# Side-chain changes in a minibinder for a plant methionine sulfoxide reductase

The target is peptide-methionine (R)-S-oxide reductase from flowering plants (Mesangiospermae), an enzyme that repairs oxidized methionine. The site consists largely of loops and strands, with a hydrophobic loop near a patch containing tryptophan, cysteine and arginine.

Target sequence: MGSSASSPETSGGGTLLSEEELRKRLTREQYYVTRQKGTERAFTGEYWNSKTKGTYHCVCCDTPLFESSTKFDSGTGWPSYYQPIGTSVKSKLDSSIVFMPRTEVLCAVCDAHLGHVFDDGPPPTGNRYCINSAALKLKVAESGA

Starting binder, a helical design of 72 residues: QTLREVVEEFLEDLKKRAGGMVSPKQLENARAAFDKAFKSGKALALLKKFVKELKKHFNMDTSKHVKWLKQQ

The predicted pose of the binder on its target:
């Protein structure tokens, strides 16, 4: 039995790329959002008003994060979801802005910054995952699924 | 343009551009912090800190506010 050292970058699902590779592959906006924890301008992202069916993947590592069936119109100018796929995202306290603590949402595989989660969402979860379009790539469902 | 007017413009811009990525309570907390800072003479320092933090995290054009702040 040969010992095969798997890179930590490949052990968590999707493809893990170095920061150098990500800078080459991502647009400036995608890198700003996912690696530098930026927020895209409201109503400017690709998906805030999208009704297209499919699965939203992490733009950095291609992990499936949200199904279009959990997407809802929040009126906020960012795509919003009431539930992620399984355990694909993780949360942590974000105290980066004085007087404005929020709960940051990250891709659980590659730590890409996705956005924030709020407790003012719709049933069944009551959650609003407010996500930057620049962190996502929609994989359109085949045959309209 | 007075410091108070600049702070009001900045908070209104934040509400307009980031209202879904901050809660109404957080906007209230920011406003209360500035009200307190005006009473203590620390409003300019707080605005500088707030502009720096928000420029990083929201893709806001803060160049107007940065220019005004440098003149103070």
């Amino acid at each position: 039995m040969g010992s095969s050292a798997s890179s930590p970058e490949t052990s968590g699902g999707g493809t893990l790329l170095s920061e150098e590779e990500l800078r080459k592959r991502l647009t400036r906006e995608q890198y700003y959002v996912t690696r530098q924890k930026g927020t895209e301008r409201a109503f400017t992202g690709e998906y805030w008003n999208s009704k297209t069916k499919g699965t939203y993947h992490c733009v950095c590592c291609d992990t499936p994060l949200f199904e279009s069936s959990t997407k809802f119109d929040s009126g906020t100018g960012w795509p919003s979801y009431y539930q992620p796929i399984g355990t694909s995202v993780k949360s942590k306290l974000d105290s980066s802005i004085v007087f404005m603590p929020r709960t940051e949402v990250l891709c659980a595989v590659c730590d890409a910054h996705l956005g924030h989660v709020f407790d003012d969402g719709p049933p069944p979860t009551g959650n609003r995952y407010c996500i930057n379009s620049a962190a996502l790539k929609l994989k359109v469902a085949e045959s309209g699924a | 343009q007075t410091l108070r007017e600049v702070v009001e413009e900045f908070l209104e811009d934040l509400k307009k551009r980031a209202g879904g990525m901050v809660s109404p309570k957080q906007l209230e907390n920011a406003r209360a912090a500035f009200d307190k800072a005006f009473k203590s003479g620390k409003a300019l320092a707080l605005l500088k800190k707030f502009v720096k933090e928000l420029k990083k995290h929201f893709n806001m054009d803060t160049s107007k506010h940065v220019k005004w702040l440098k003149q103070q």

All structures and binding outcomes here come from computation rather than measurement. Every mutation is in the binder, and each mutant is compared with the parent sequence, meaning the best design so far.

## M21Y

M21Y is predicted to impair binding. The binder's loop methionine rests against target T39, W78 and C130, while its backbone hydrogen-bonds to target R102. The mutant has no reliable pose, but a rigid, polar ring may fit here less easily than a flexible chain.

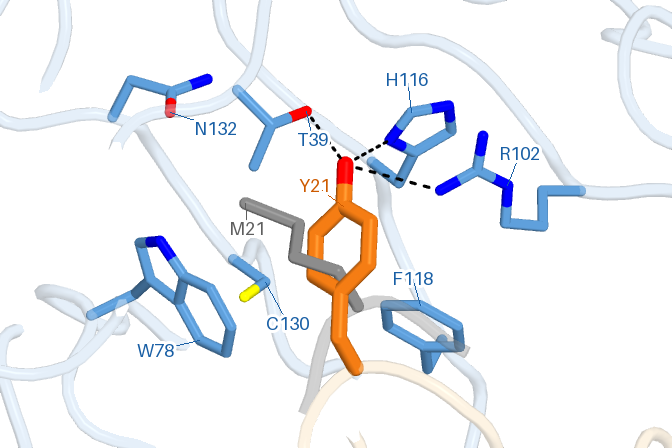
M21Y near target T39, W78 and C130, with the old side chain gray, the new one orange and target residues blue. These views use one predicted model apiece and draw its polar contacts as dashes; the text goes by what most predictions agree on, which may be fewer bonds.

## R17K and L54F

Together, R17K and L54F leave predicted binding about unchanged. Binder R17 in helix 1 only grazes target A42 and W78, as binder L54 in helix 3 does target I97. Such marginal contacts may explain the tolerance, though the mutant's placement is uncertain. Neither mutation is kept.

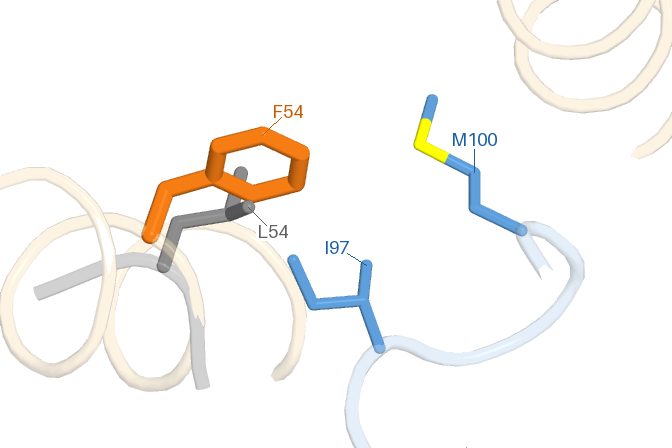
L54F beside target I97 and M100.

## M21L

By the score, M21L ties with the parent sequence. Leucine retains the contacts with target T39, W78 and R102 but misses C130. Elsewhere, binder N59 gains contacts with target T39 and R41, while binder E53 stops packing against target I97. A nonaromatic hydrophobe seems acceptable, but methionine stays.

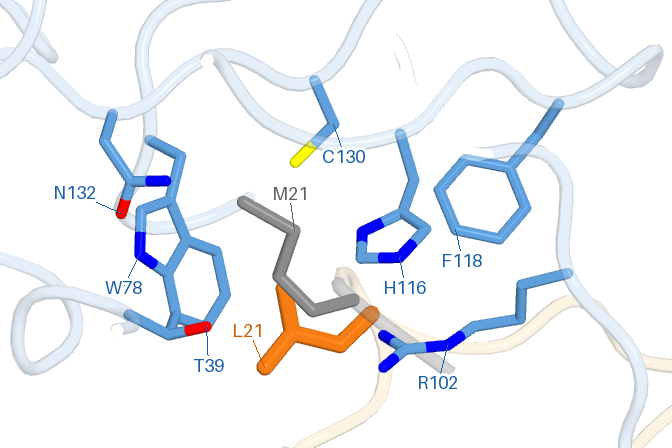
M21L among target T39, W78, R102 and C130.

## N59Y

N59Y makes no appreciable difference to the score and is set aside. The asparagine, in the loop after helix 3, leans on target Y32 and hydrogen-bonds to it through its backbone. Tyrosine could in principle do both, but no dependable pose confirms this.

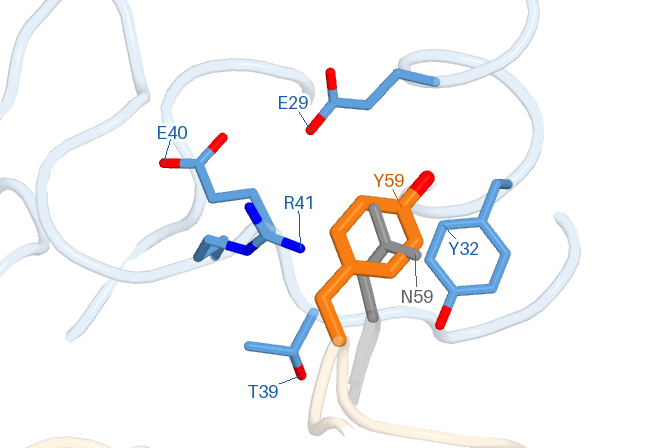
N59Y with target Y32, T39 and R41.

## R17Q and E53L

The R17Q/E53L mutant is level by the score, so the parent sequence stands. Glutamine brushes target A42 and W78 as arginine does. In helix 3, binder E53 packs against target I97 and hydrogen-bonds to the V98 backbone, whereas leucine merely skims target S96. Binder H57 also loses its hydrogen bond to target S96. These interactions appear dispensable or compensated.

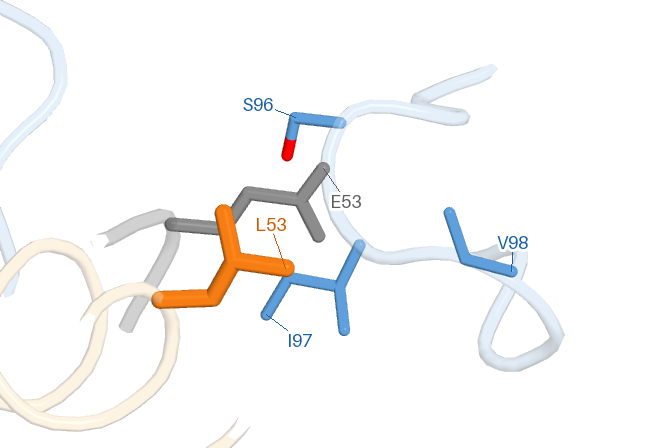
E53L alongside target S96, I97 and V98.

## L14Q and M21H

Combining L14Q with M21H is inferior by the score. Binder L14 in helix 1 touches target M100, and binder M21 occupies the patch around target W78. Making both more polar plausibly weakens hydrophobic packing, but the mutant cannot be placed confidently and neither mutation is tested alone.

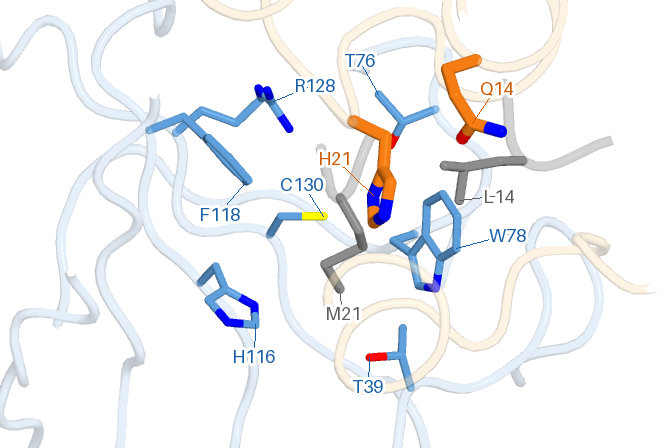
M21H and L14Q, shown with target T39, W78, F118 and C130.

## F58L

F58L is predicted to improve binding, and it enters the parent sequence. At the end of helix 3, phenylalanine contacts target T39 and I97, and leucine keeps only I97. Binder N59 gains a hydrogen bond to the target T39 backbone, while binder H57 loses one to target S96. Perhaps the smaller hydrophobe lets the neighbouring loop settle better.

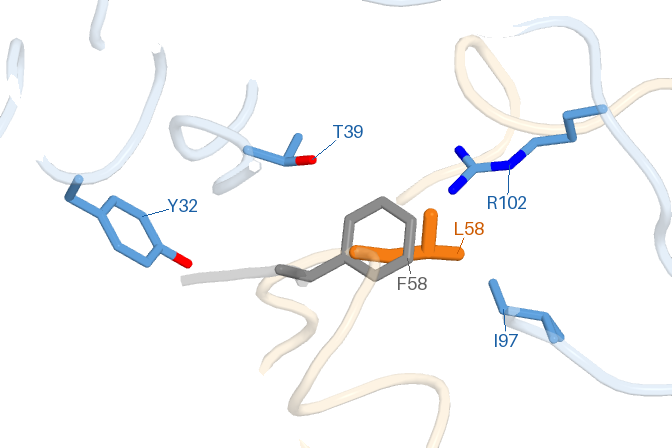
F58L near target Y32, T39 and I97.

## L58Q

L58Q is far inferior by the score. It replaces the leucine lying against target I97 with a similarly sized amide, and no trustworthy pose emerges. The likely lesson is that this position needs nonpolar character as well as moderate size.

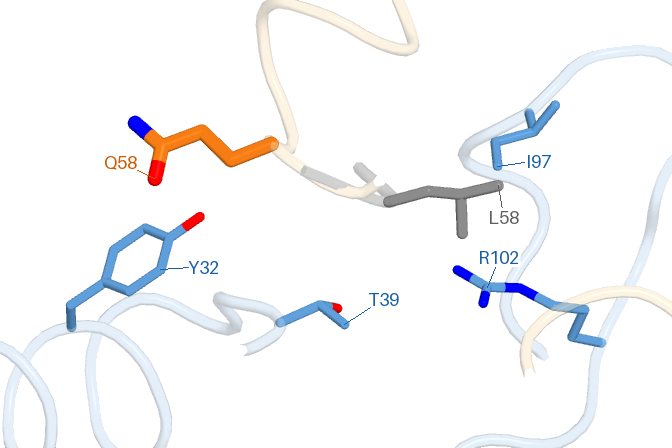
L58Q laid onto the earlier design's pose, near target T39 and I97.

## F50D

F50D is predicted to impair binding severely. This helix 3 phenylalanine meets target V98 and F99 in the hydrophobic loop. The mutant's geometry is unresolved, but aspartate would remove the ring and put a charge where shedding water is costly.

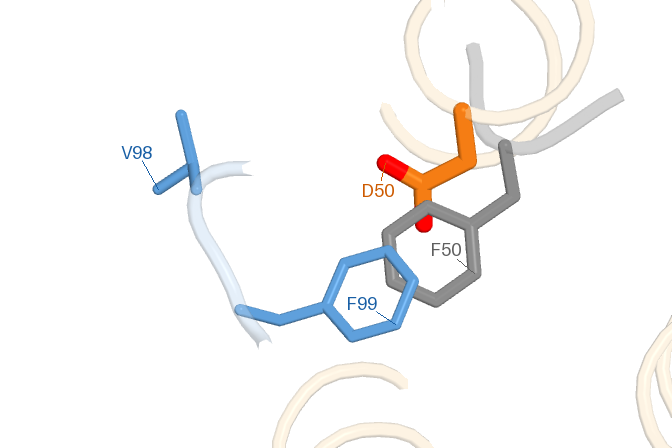
F50D facing target V98 and F99.

## M21F

The M21F mutant is inferior by the score. Phenylalanine preserves methionine's contacts and adds target G115 and H116, while binder V22 and F50 gain packing on the hydrophobic loop. The contacts do not explain the decline, although it fits the other ring substitutions here.

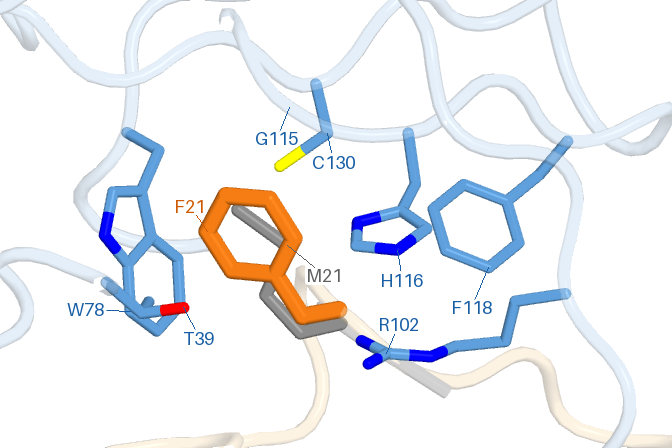
M21F among target W78, G115, H116 and C130.

## L14S and L58Y

Pairing L14S with L58Y is predicted to impair binding greatly. In this parent sequence, binder L14 hardly reaches target M100, while binder L58 sits against target I97. Tyrosine may be too bulky and polar, and serine may destabilize helix 1. There is no reliable pose, and the two effects cannot be separated.

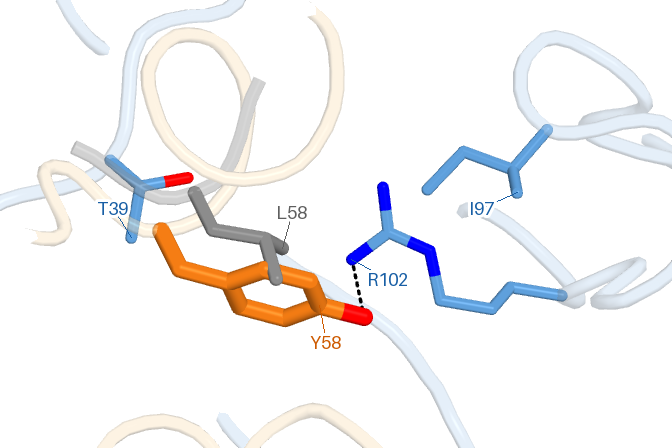
L58Y beside target T39, I97 and R102.

## Q26N and L46A

With Q26N and L46A, the binder is far superior by the score, and both mutations are carried forward. In helix 2, the shorter amide still packs against target M100 and hydrogen-bonds to the P101 backbone. In helix 3, alanine sits against target F99, which leucine only brushes.

Binder L14 and V22 also regain packing with target M100, and binder S23 reaches target F118. Shorter side chains may allow closer seating, though neither mutation can take the credit alone.

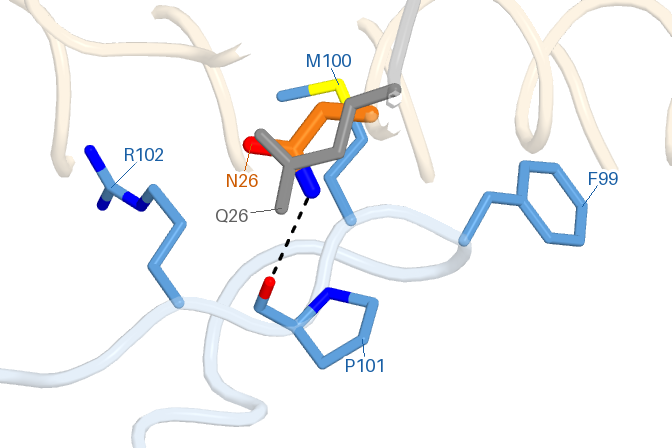
Q26N with target M100, P101 and R102.

## A33G and L54S

A33G plus L54S is predicted to improve binding, giving a new parent sequence. Binder position 33, in helix 2, goes from packing against target F99 to grazing it, as does position 54 with target I97. Binder N26 gains contact with target R102, but binder F50, E53 and L58 lose packing with target F99, V98 and T39, respectively. These changes, mostly losses, offer no clear explanation.

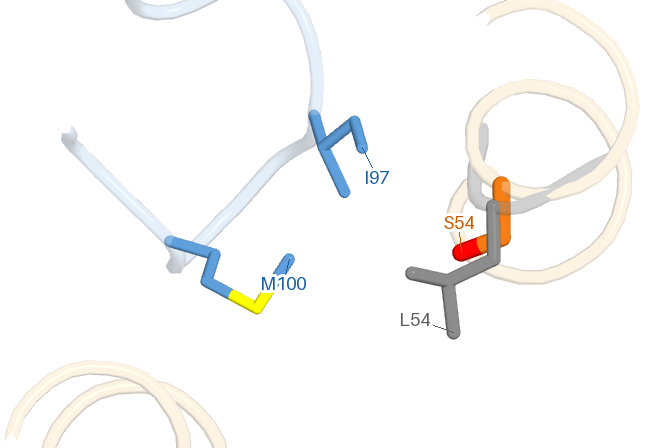
L54S next to target I97 and M100.

## V22I

V22I is essentially neutral by the score and is not retained. Either side chain at this loop position touches target M100, and binder M21 additionally reaches target H116 in the mutant. The extra carbon seems to fit without adding much.

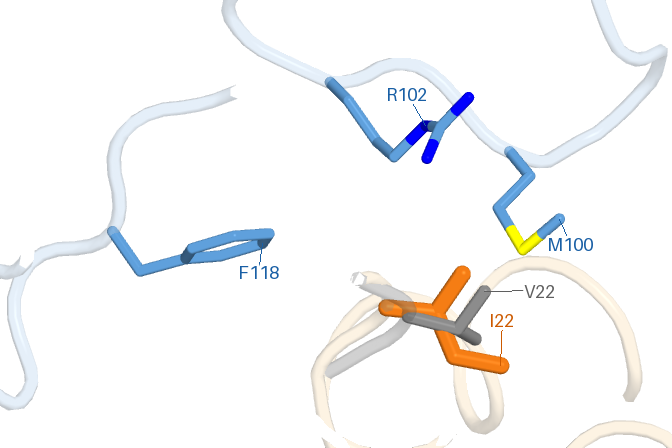
V22I near target M100, R102 and F118.

## M21E and F50I

The M21E/F50I combination is inferior by the score. Glutamate keeps most of methionine's contacts, loses target I131, and adds a salt bridge to target R102 and a hydrogen bond to target H116. Isoleucine holds target I97 and V98 but misses M100.

Among other shifts, binder H57 loses its backbone-to-backbone bond with target T39. The new polar bonds may not repay burying a charge, or the reduced packing at position 50 may be responsible.

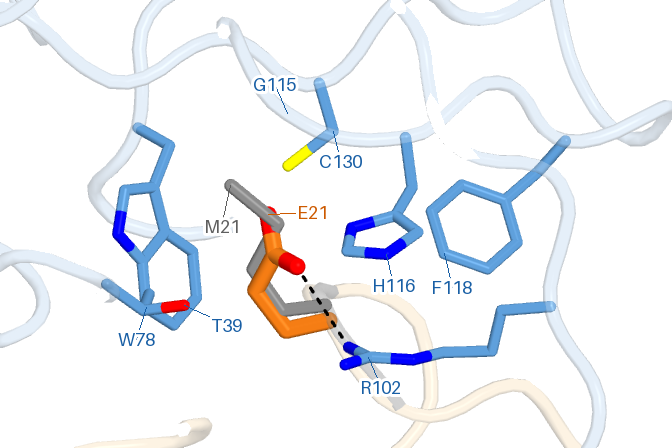
M21E among target W78, R102, H116 and C130.

## A37Y

A37Y is predicted to impair binding. This helix 2 alanine scarcely touches target F99, whereas tyrosine packs against it. Binder V22 gains a backbone hydrogen bond to target R128, but binder K56 and H57 lose their bonds to target Y32 and K37, and binder N26 leaves target R102. The ring may nudge the binder out of position.

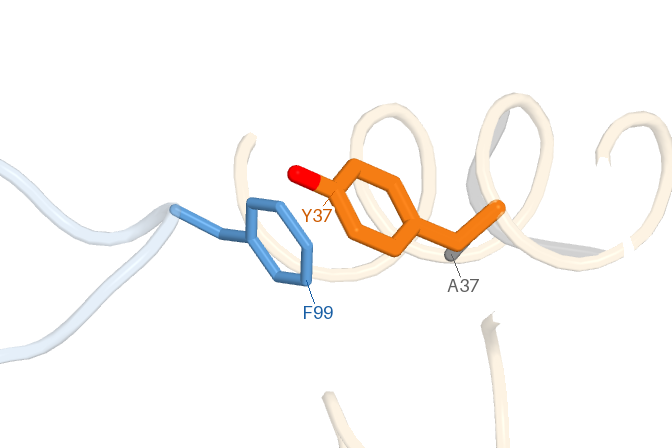
A37Y beside target F99, with the old binder laid onto the new pose.

## G20H and A30M

G20H with A30M is far inferior by the score. Binder G20 in the loop and A30 in helix 2 make backbone hydrogen bonds to target R128 and F99, respectively. Both bonds give way to packing, histidine against target T76 and W78 and methionine against target F99 and M100. Binder M21 also loses target T39, R102 and C130, suggesting that bulk at either site, or both, dislodges it.

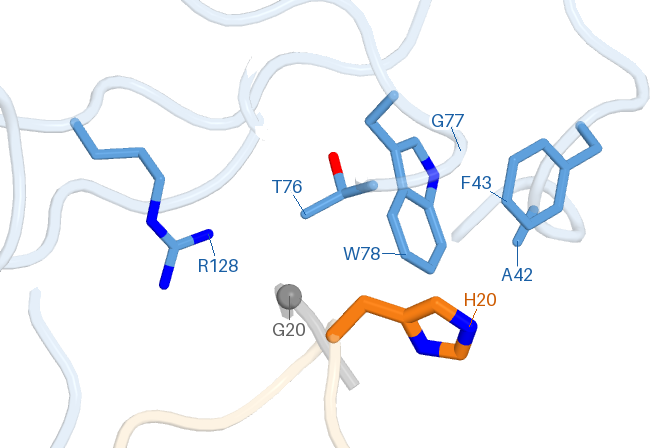
G20H near target T76, W78 and R128.

## G20D and N59Y

Together, G20D and N59Y are predicted to impair binding sharply. Aspartate keeps the backbone bond to target R128 and adds packing against target W78. Tyrosine still engages target T39 and R41 but loses Y32. Despite gains at binder V22 and P24, binder N26, K56 and H57 all shed contacts. Since N59Y alone is neutral in an earlier parent sequence, G20D is the likelier cause, perhaps because this loop needs glycine's small size or flexibility.

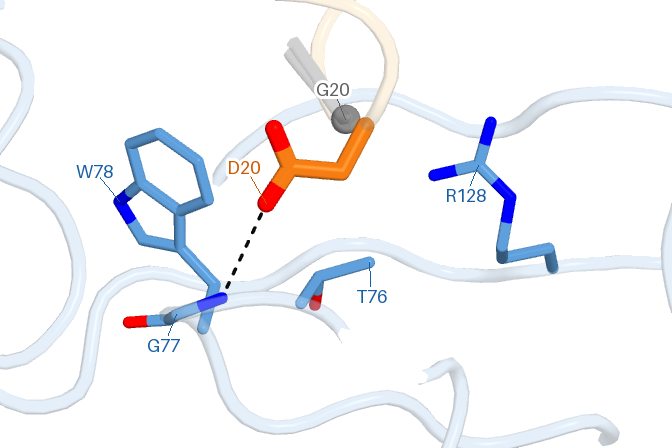
G20D with target T76, G77, W78 and R128.

## The resulting design and what the target wants

The best design overall carries Q26N, A33G, L46A, L54S and F58L. It is far superior to the start by the score, and its interface is modelled with confidence.

Final sequence: QTLREVVEEFLEDLKKRAGGMVSPKNLENARAGFDKAFKSGKALAALKKFVKESKKHLNMDTSKHVKWLKQQ

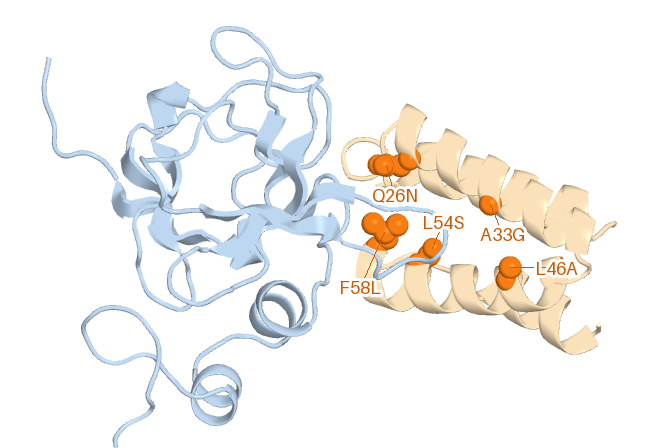
The final complex, with the target pale blue, the binder pale orange and side chains that differ from the start as orange spheres.

The predictions favor a nonaromatic hydrophobe at binder position 21, where methionine meets target T39, W78, C130 and I131. Leucine does about as well, while every mutant with a ring or charge there fares worse. Glycine looks safest at position 20, bonding to target R128, although its replacements are tested only in pairs.

Along the target's I97 to M100 loop, they favor phenylalanine at binder position 50 and leucine at 58. Around these, the preferred combination is compact: binder N26, A30, G33, A37, A46 and S54, with most of that evidence coming from double mutants. Binder K56, H57 and N59 complete the modelled interface through hydrogen bonds to target Y32, K37 and T39, though position 59 tolerates tyrosine in the starting design.

The predictions argue against aspartate at binder position 50, polar side chains at 58, and added bulk at 20, 30 or 37. Extra contacts alone are a poor guide, since several mutants gain them and are still predicted to bind less well.